# Changing an antibody Fv against ribosomal protein bL9

The target was the large ribosomal subunit protein bL9 C-terminal domain-containing protein from Cytophagales bacterium CG12_big_fil_rev_8_21_14_0_65_40_12.

Target sequence: MLIHFGIAVLEIKTEAGDSGRIFEAVTTLQISDALKASSDIDVDRKKISFKGEVKNVGEYEAEIDLHKLVKKDVKFIVVAE

Starting Fv, with its heavy chain (HC) and light chain (LC) each numbered sequentially: VH: QVQLVQSGAEVKKPGSSVKVSCKASGGSISSNKLSWVRQAPGQGLEWMGWINPFFDKINYAQKFQGRVIITADESSNTAYMELNSLKSEDTAVYYCAKTNNSVTISPKGLTANYKEIWGQGTMVTVSS VL: DIVLTQTPLSLPVSLGDQASISCRSSQSLVDSNGNTYLHWYLQKPGQSPKLLIYKVSNRASGVPDRFSGSGSGTDFTLKISRVEAEDLGVYFCSQKSYRGQYTFGAGTKLELK

Structure prediction before any mutation:
Amino acid sequence: MLIHFGIAVLEIKTEAGDSGRIFEAVTTLQISDALKASSDIDVDRKKISFKGEVKNVGEYEAEIDLHKLVKKDVKFIVVAE
Amino acid sequence: QVQLVQSGAEVKKPGSSVKVSCKASGGSISSNKLSWVRQAPGQGLEWMGWINPFFDKINYAQKFQGRVIITADESSNTAYMELNSLKSEDTAVYYCAKTNNSVTISPKGLTANYKEIWGQGTMVTVSS
Amino acid sequence: DIVLTQTPLSLPVSLGDQASISCRSSQSLVDSNGNTYLHWYLQKPGQSPKLLIYKVSNRASGVPDRFSGSGSGTDFTLKISRVEAEDLGVYFCSQKSYRGQYTFGAGTKLELK
């Protein structure tokens, strides 16, 4: 279900409470590292932004600013470890 | 299961061009990068470049910059490699290869499960 | 550019032997995030190459545990604890540099004595 165009499944495992609230922030560095590992794409974390607040387990998108006129949305999932 | 099926063998004259196709089934040509690698008879492997259609990114090996054109056509689920100004030294089997992997990040670090699927190869012979 | 030097180029063995293949890089393969993208492939006669080991020591799916990879920095080793007939062929190391320029070693042919 987590198939994304141009990228494999991107998963962030972190501690979460019973409600699904995560205890540590998901960072753009984690997304940058995952893009390098999955797709061999080198993107400065400063070019990555989250589309909304990432406070719970769930599915999210990050916007990647590749060029002045080229932006891509990358899906990721946050799960409890 | 992803499969890559390449076009048939070709015989070319020096100075001409060749365009090898690589058709994917069981998965999208655009889902991750696709690489081209060649192997001259009795020789080792030589990377030529990759394309990642989702990110609109192409990376050519320096040796082939200016002579190789790698493209992908999502509607036909097919990638192409075109090599121009052929010389006898370009006689080789040409492979496409596609990475299918997943990445998990945890407090303990980054884990990747790498899978690669290779096409069957396309023999290109360049002779006078 | 990064050069990978494999030794030996030919490795004659008997079935059941332990085999060891070396790959040495002209530069450190550790990237700025601490990752090492050094991979091993096996090409059996008449077949396409297949990924065997990725990132130094991780076995690809379906690869038997008699295969192990090790090393760091510039020196890497592939070991086969007990060679079987299906293991014969040519082994290549490969690397993915920061700038995305992939290279392969020249290959090591594992063959019967």

All structures and effects described here were computed, and none was confirmed by experiment.

Candidate 1. HC W50I/S102F/T104S was predicted to be deleterious relative to the starting design. HC W50 in CDR-H2 had hydrogen-bonded to target D40, which an isoleucine side chain cannot do. In CDR-H3, HC S102 had grazed target V9, and HC T104 had hydrogen-bonded to target E11. The candidate could not be placed reliably on the target, leaving its contacts unknown.

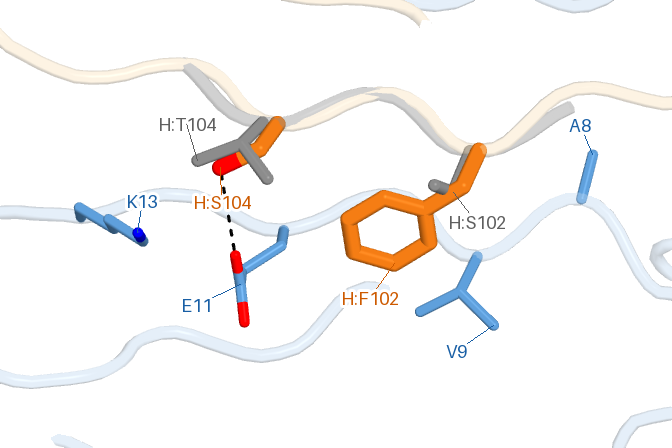
HC T104S and S102F with target A8, V9, E11 and K13, showing old side chains in gray, new ones in orange and target residues in blue. The close-ups each come from a single predicted structure, whose polar contacts are dashed; the discussion ignores those that don't recur across predictions.

Candidate 2. With HC N52D/V103A/T104S, predicted affinity decreased. HC V103 had paired its backbone with target V9 and E11 while resting against target L10, A34, A37 and S38, a space that alanine would probably fill less well. HC N52 in CDR-H2 had made only marginal contact. No dependable model of the complex emerged, and the starting design was kept.

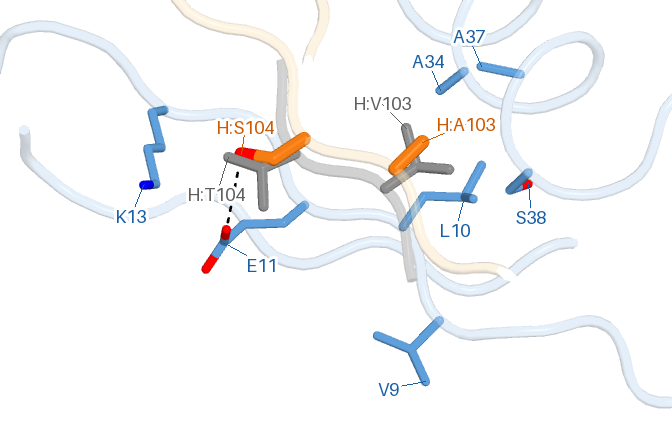
HC V103A and T104S with target V9, L10, E11, K13, A34, A37 and S38.

Candidate 3. HC N52Q/S102G also lowered predicted affinity. HC N52 had only brushed target G6 and S39, as HC S102 had target V9. A longer amide might crowd the site and glycine might loosen CDR-H3, but the new binding mode was too uncertain to support either explanation.

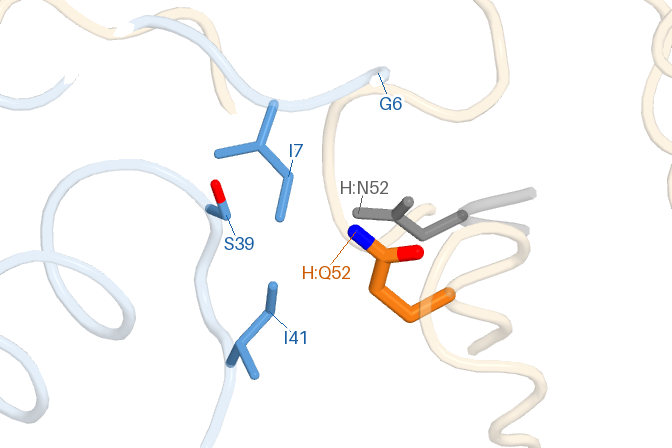
HC N52Q with target G6, I7, S39 and I41.

Candidate 4. HC T104S/P107R, in CDR-H3, was predicted to be beneficial and became the best design so far. HC S104 kept the hydrogen bond to target E11 but lost contact with target K13. Where HC P107 had lain against target E81, arginine formed a salt bridge with target E24. That charge pairing plausibly helped, though neither change was tested alone.

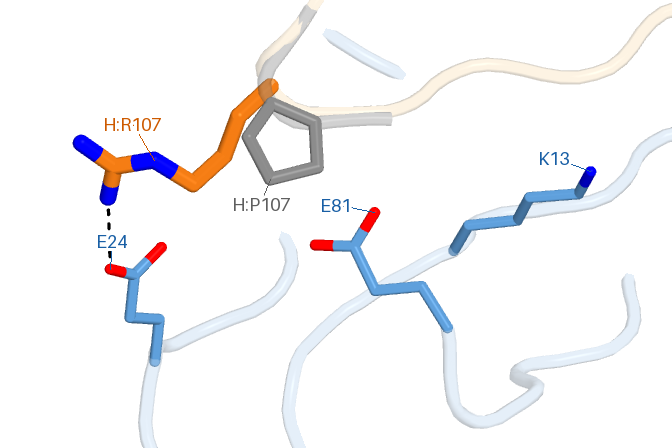
HC P107R with target K13, E24 and E81.

Candidate 5. Combining HC G26V/N101Q with LC Y102D decreased predicted affinity. LC Y102 in CDR-L3 had hydrogen-bonded to target D40, whereas aspartate put a second negative charge beside it, a likely source of repulsion. HC Q101 moved a hydrogen bond from the backbone of target S38 to that of A37, and HC V26 lost faint contacts with target F5 and G6.

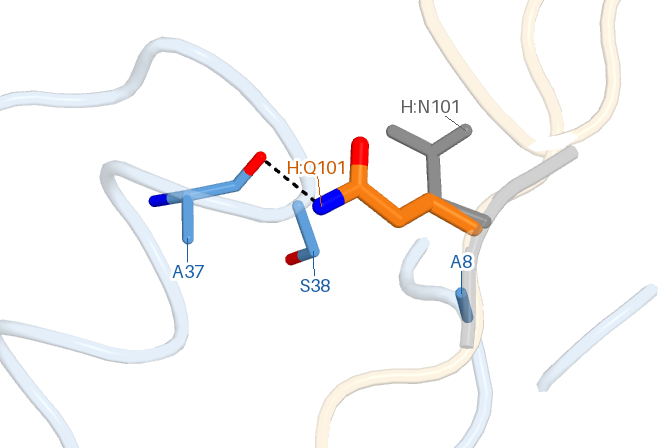
HC N101Q with target A8, A37 and S38.

Candidate 6. HC I105V/L110F with LC Y102F was predicted to be deleterious. HC I105 had nestled against target I12, Q30 and A34, and HC L110 against target D33 and A37. Resizing both may have spoiled the fit, while LC F102 lacked the hydroxyl that had bonded to target D40. No trustworthy structure was obtained to check this.

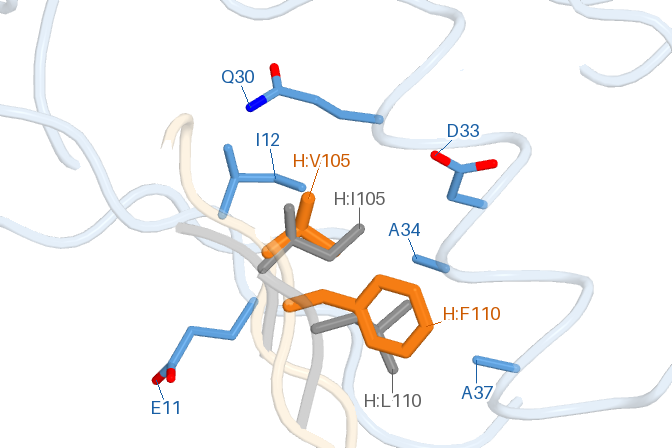
HC I105V and L110F with target E11, I12, Q30, D33, A34 and A37.

Candidate 7. HC A112V/N113L with LC G100S increased predicted affinity, and all three changes were carried forward. None of the original residues had held a stable target contact. The larger HC V112 now reached target A37 on the helix, a suitable nonpolar partner, while HC L113 and LC S100 remained unengaged. Elsewhere, LC Y98 met target K36 and HC D56 lost its salt bridge to target K72, so the benefit may reflect a broader readjustment.

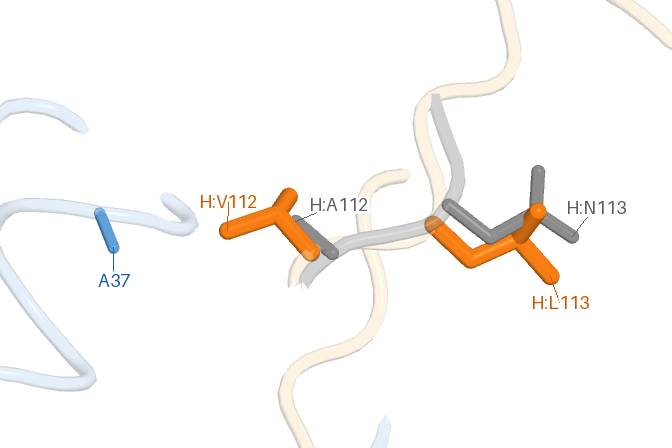
HC A112V and N113L with target A37.

Candidate 8. LC N33S/Y98T was predicted to be neutral and was not adopted. The smaller side chains gave up a slight contact between LC N33 in CDR-L1 and target D33, along with the packing of LC Y98 in CDR-L3 against target K36. Neither interaction appeared essential.

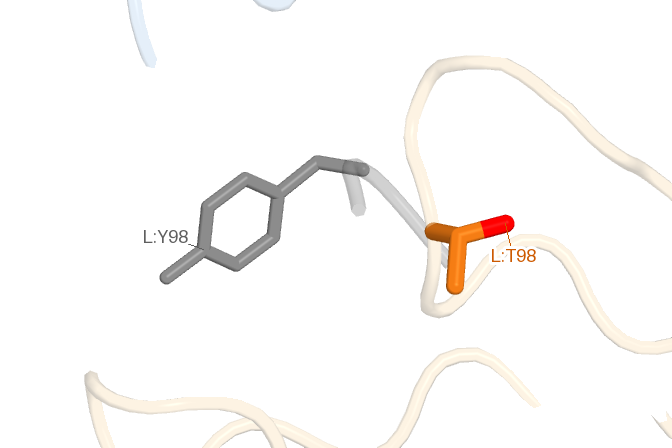
LC Y98T, with the earlier binder superimposed on the candidate's pose and no target residue near enough to draw.

Candidate 9. HC W50Y with LC Y37N left predicted affinity about the same, so candidate 7 remained the best design so far. HC Y50 lost the tryptophan's packing against target D40, and LC N37 lost a glancing contact with target A37. A new hydrogen bond between HC N32 and target S39 may have offered some compensation.

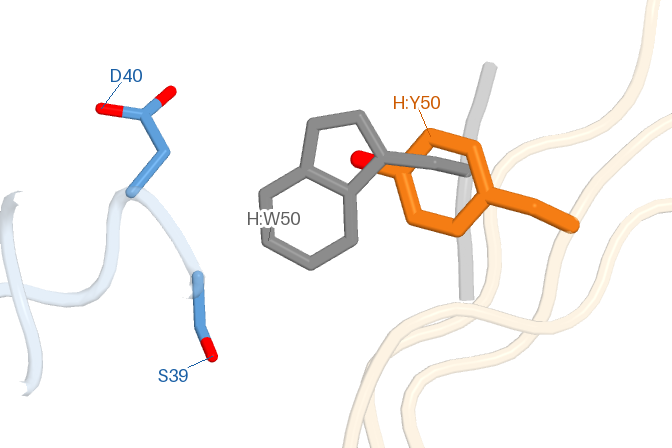
HC W50Y with target S39 and D40.

Candidate 10. HC N100Y/N101G/S104N was predicted to be strongly deleterious. HC N101 had hydrogen-bonded to the backbone of target S38, HC S104 had bonded to target E11, and HC N100 had skimmed target A8. Removing one side chain and enlarging the others may have disrupted the seating of CDR-H3, although the resulting complex was too uncertain to interpret.

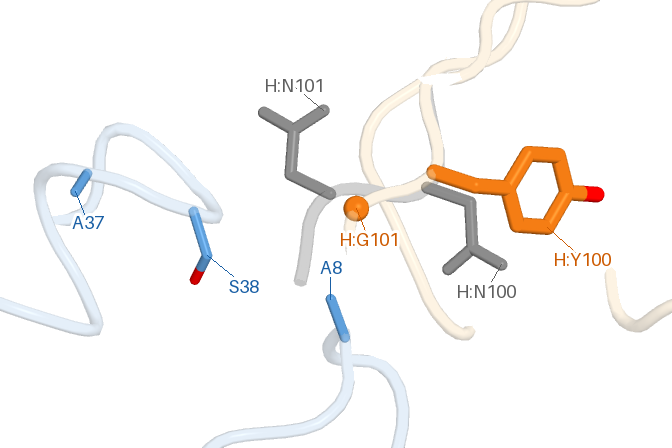
HC N101G and N100Y, superimposed on the earlier design's pose, with target A8, A37 and S38.

Candidate 11. With HC Y114R and LC N33F, predicted affinity increased greatly, making this the best design so far. LC F33 packed against target D33, which the asparagine had hardly reached, suggesting that a broad ring covers this part of the helix better. HC position 114 had no persistent contact before or after, but could have acted through loop shape. Contacts around target F5 also rearranged, with HC V2 and N100 engaging it as HC F54 let go.

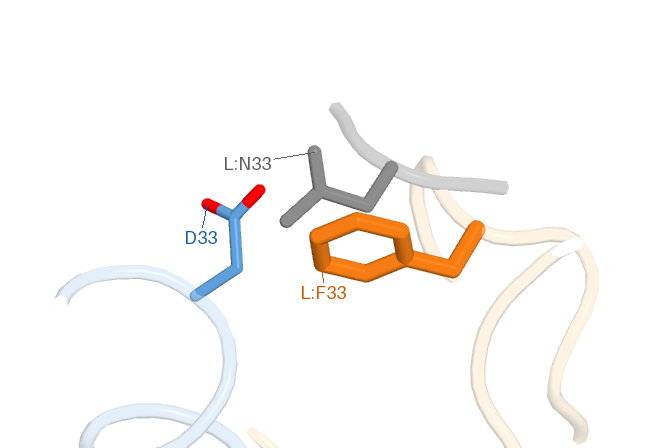
LC N33F with target D33.

Candidate 12. HC G26A with LC Y98N was predicted to be neutral and was set aside. Marginal contacts with target H4 and K36, respectively, disappeared. Elsewhere, LC R99 gained packing against target D40, while HC I105 lost it against target I12. As in candidate 8, the ring of LC Y98 seemed dispensable.

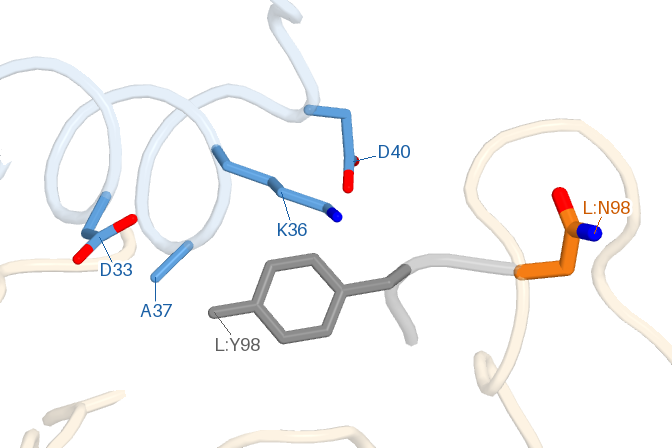
LC Y98N with target D33, K36, A37 and D40.

Candidate 13. HC N32H/K33G with LC Y98D sharply decreased predicted affinity. In CDR-H1, glycine removed the salt bridge from HC K33 to target D40, while HC H32 settled against target A8, previously only a light contact. LC D98 held no stable contact, and the antibody shifted on the target. Losing the charge pair is a plausible cause, but it was not isolated.

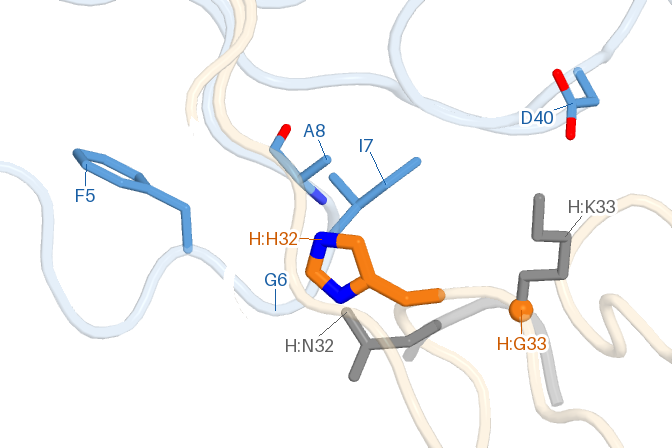
HC N32H and K33G with target F5, G6, I7, A8 and D40.

Candidate 14. HC G26I/K98I/S102L was predicted to be deleterious. HC S102 had packed against target V9 and hydrogen-bonded to its backbone, a bond that leucine's side chain cannot supply. HC G26 and K98 had lightly touched target H4 and F5, respectively. None of the new hydrophobic residues engaged the target consistently, and nearby HC N100 and N101 lost hydrogen bonds.

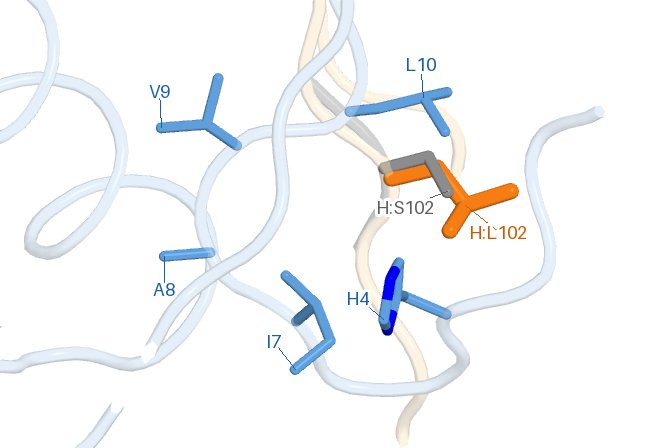
HC S102L with target H4, I7, A8, V9 and L10.

Candidate 15. HC N100L/S102L with LC F33H brought a large decrease in predicted affinity. The leucines traded hydrogen bonds to the backbone of target F5 and V9 for tenuous contacts, suggesting that this stretch suits small polar partners. HC R107 also lost its salt bridge to target E24. LC H33 kept the packing against target D33 and added a hydrogen bond, so its own effect was unclear.

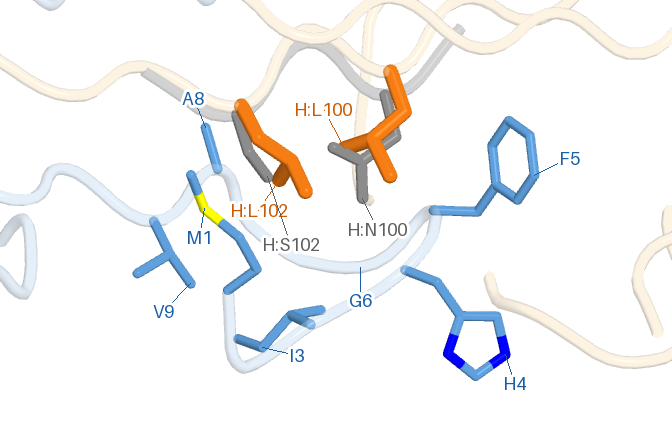
HC N100L and S102L with target M1, I3, H4, F5, G6, A8 and V9.

Candidate 16. HC G109S with LC L29V/V30L was predicted to be beneficial and was kept. These CDR-H3 and CDR-L1 positions had no lasting target contact before or after, so the effect was presumably indirect. HC S106 gained contact with target K13, while HC R107 exchanged its salt bridge for packing against target E24 and a hydrogen bond to the backbone of target A25. The contacts alone did not clearly explain the gain.

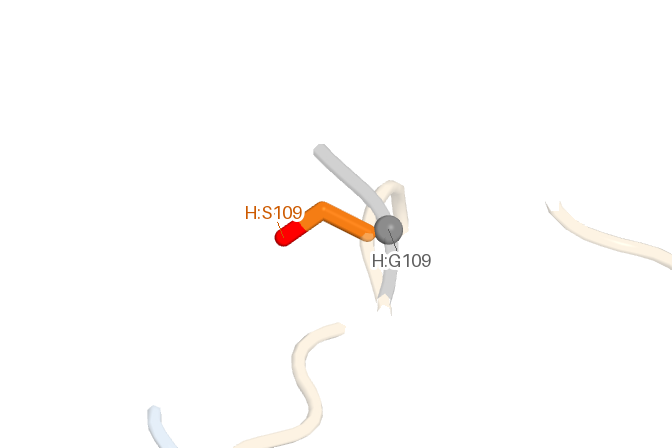
HC G109S, with no target residue near enough to draw.

Candidate 16 was the best design overall, with predicted affinity far above that of the start. It carried HC T104S/P107R/G109S/A112V/N113L/Y114R and LC L29V/V30L/N33F/G100S, and its interface was modelled with confidence.

Final sequence: VH: QVQLVQSGAEVKKPGSSVKVSCKASGGSISSNKLSWVRQAPGQGLEWMGWINPFFDKINYAQKFQGRVIITADESSNTAYMELNSLKSEDTAVYYCAKTNNSVSISRKSLTVLRKEIWGQGTMVTVSS VL: DIVLTQTPLSLPVSLGDQASISCRSSQSVLDSFGNTYLHWYLQKPGQSPKLLIYKVSNRASGVPDRFSGSGSGTDFTLKISRVEAEDLGVYFCSQKSYRSQYTFGAGTKLELK

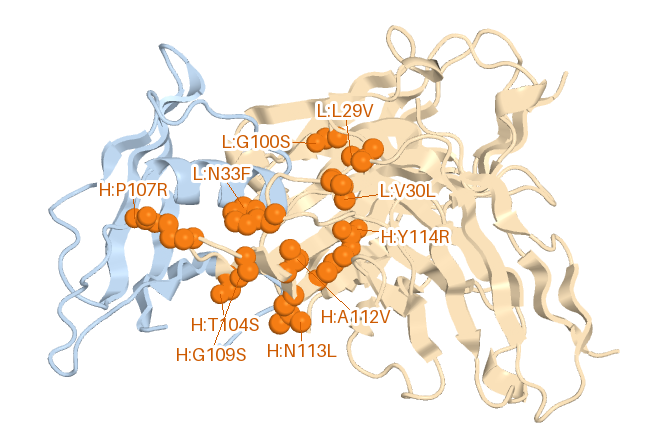
The whole final complex, with the target in pale blue, the binder in pale orange and side chains that differ from the start as orange spheres.

Against this target, the predictions favor a CDR-H3 that pairs its backbone with the strand at target V9, E11 and K13 through HC V103 and I105. Those branched side chains, together with HC L110, also cover the adjacent helix. Small polar residues are favored at HC 100, 101, 102 and 104, where they can hydrogen-bond to the target backbone or target E11, and arginine at HC 107 suits the region around target E24.

The predictions also favor surrounding target D40 with positive charges and hydrogen-bond donors, here HC K33 and LC K96, S100 and Y102. Aromatic packing completes the preferred interface, with HC F55 against target L35, I41, L66 and V74, and LC F33 against target D33. LC 98 appears tolerant, as does HC 50 when it stays aromatic.

The predictions disfavor candidates that put an acid beside target D40, remove its charged or hydroxyl partners, trim HC V103 or I105, or bring bulky hydrophobic residues or glycine into HC 100–102. Because the changes always came in groups, each preference at a single position remains an inference.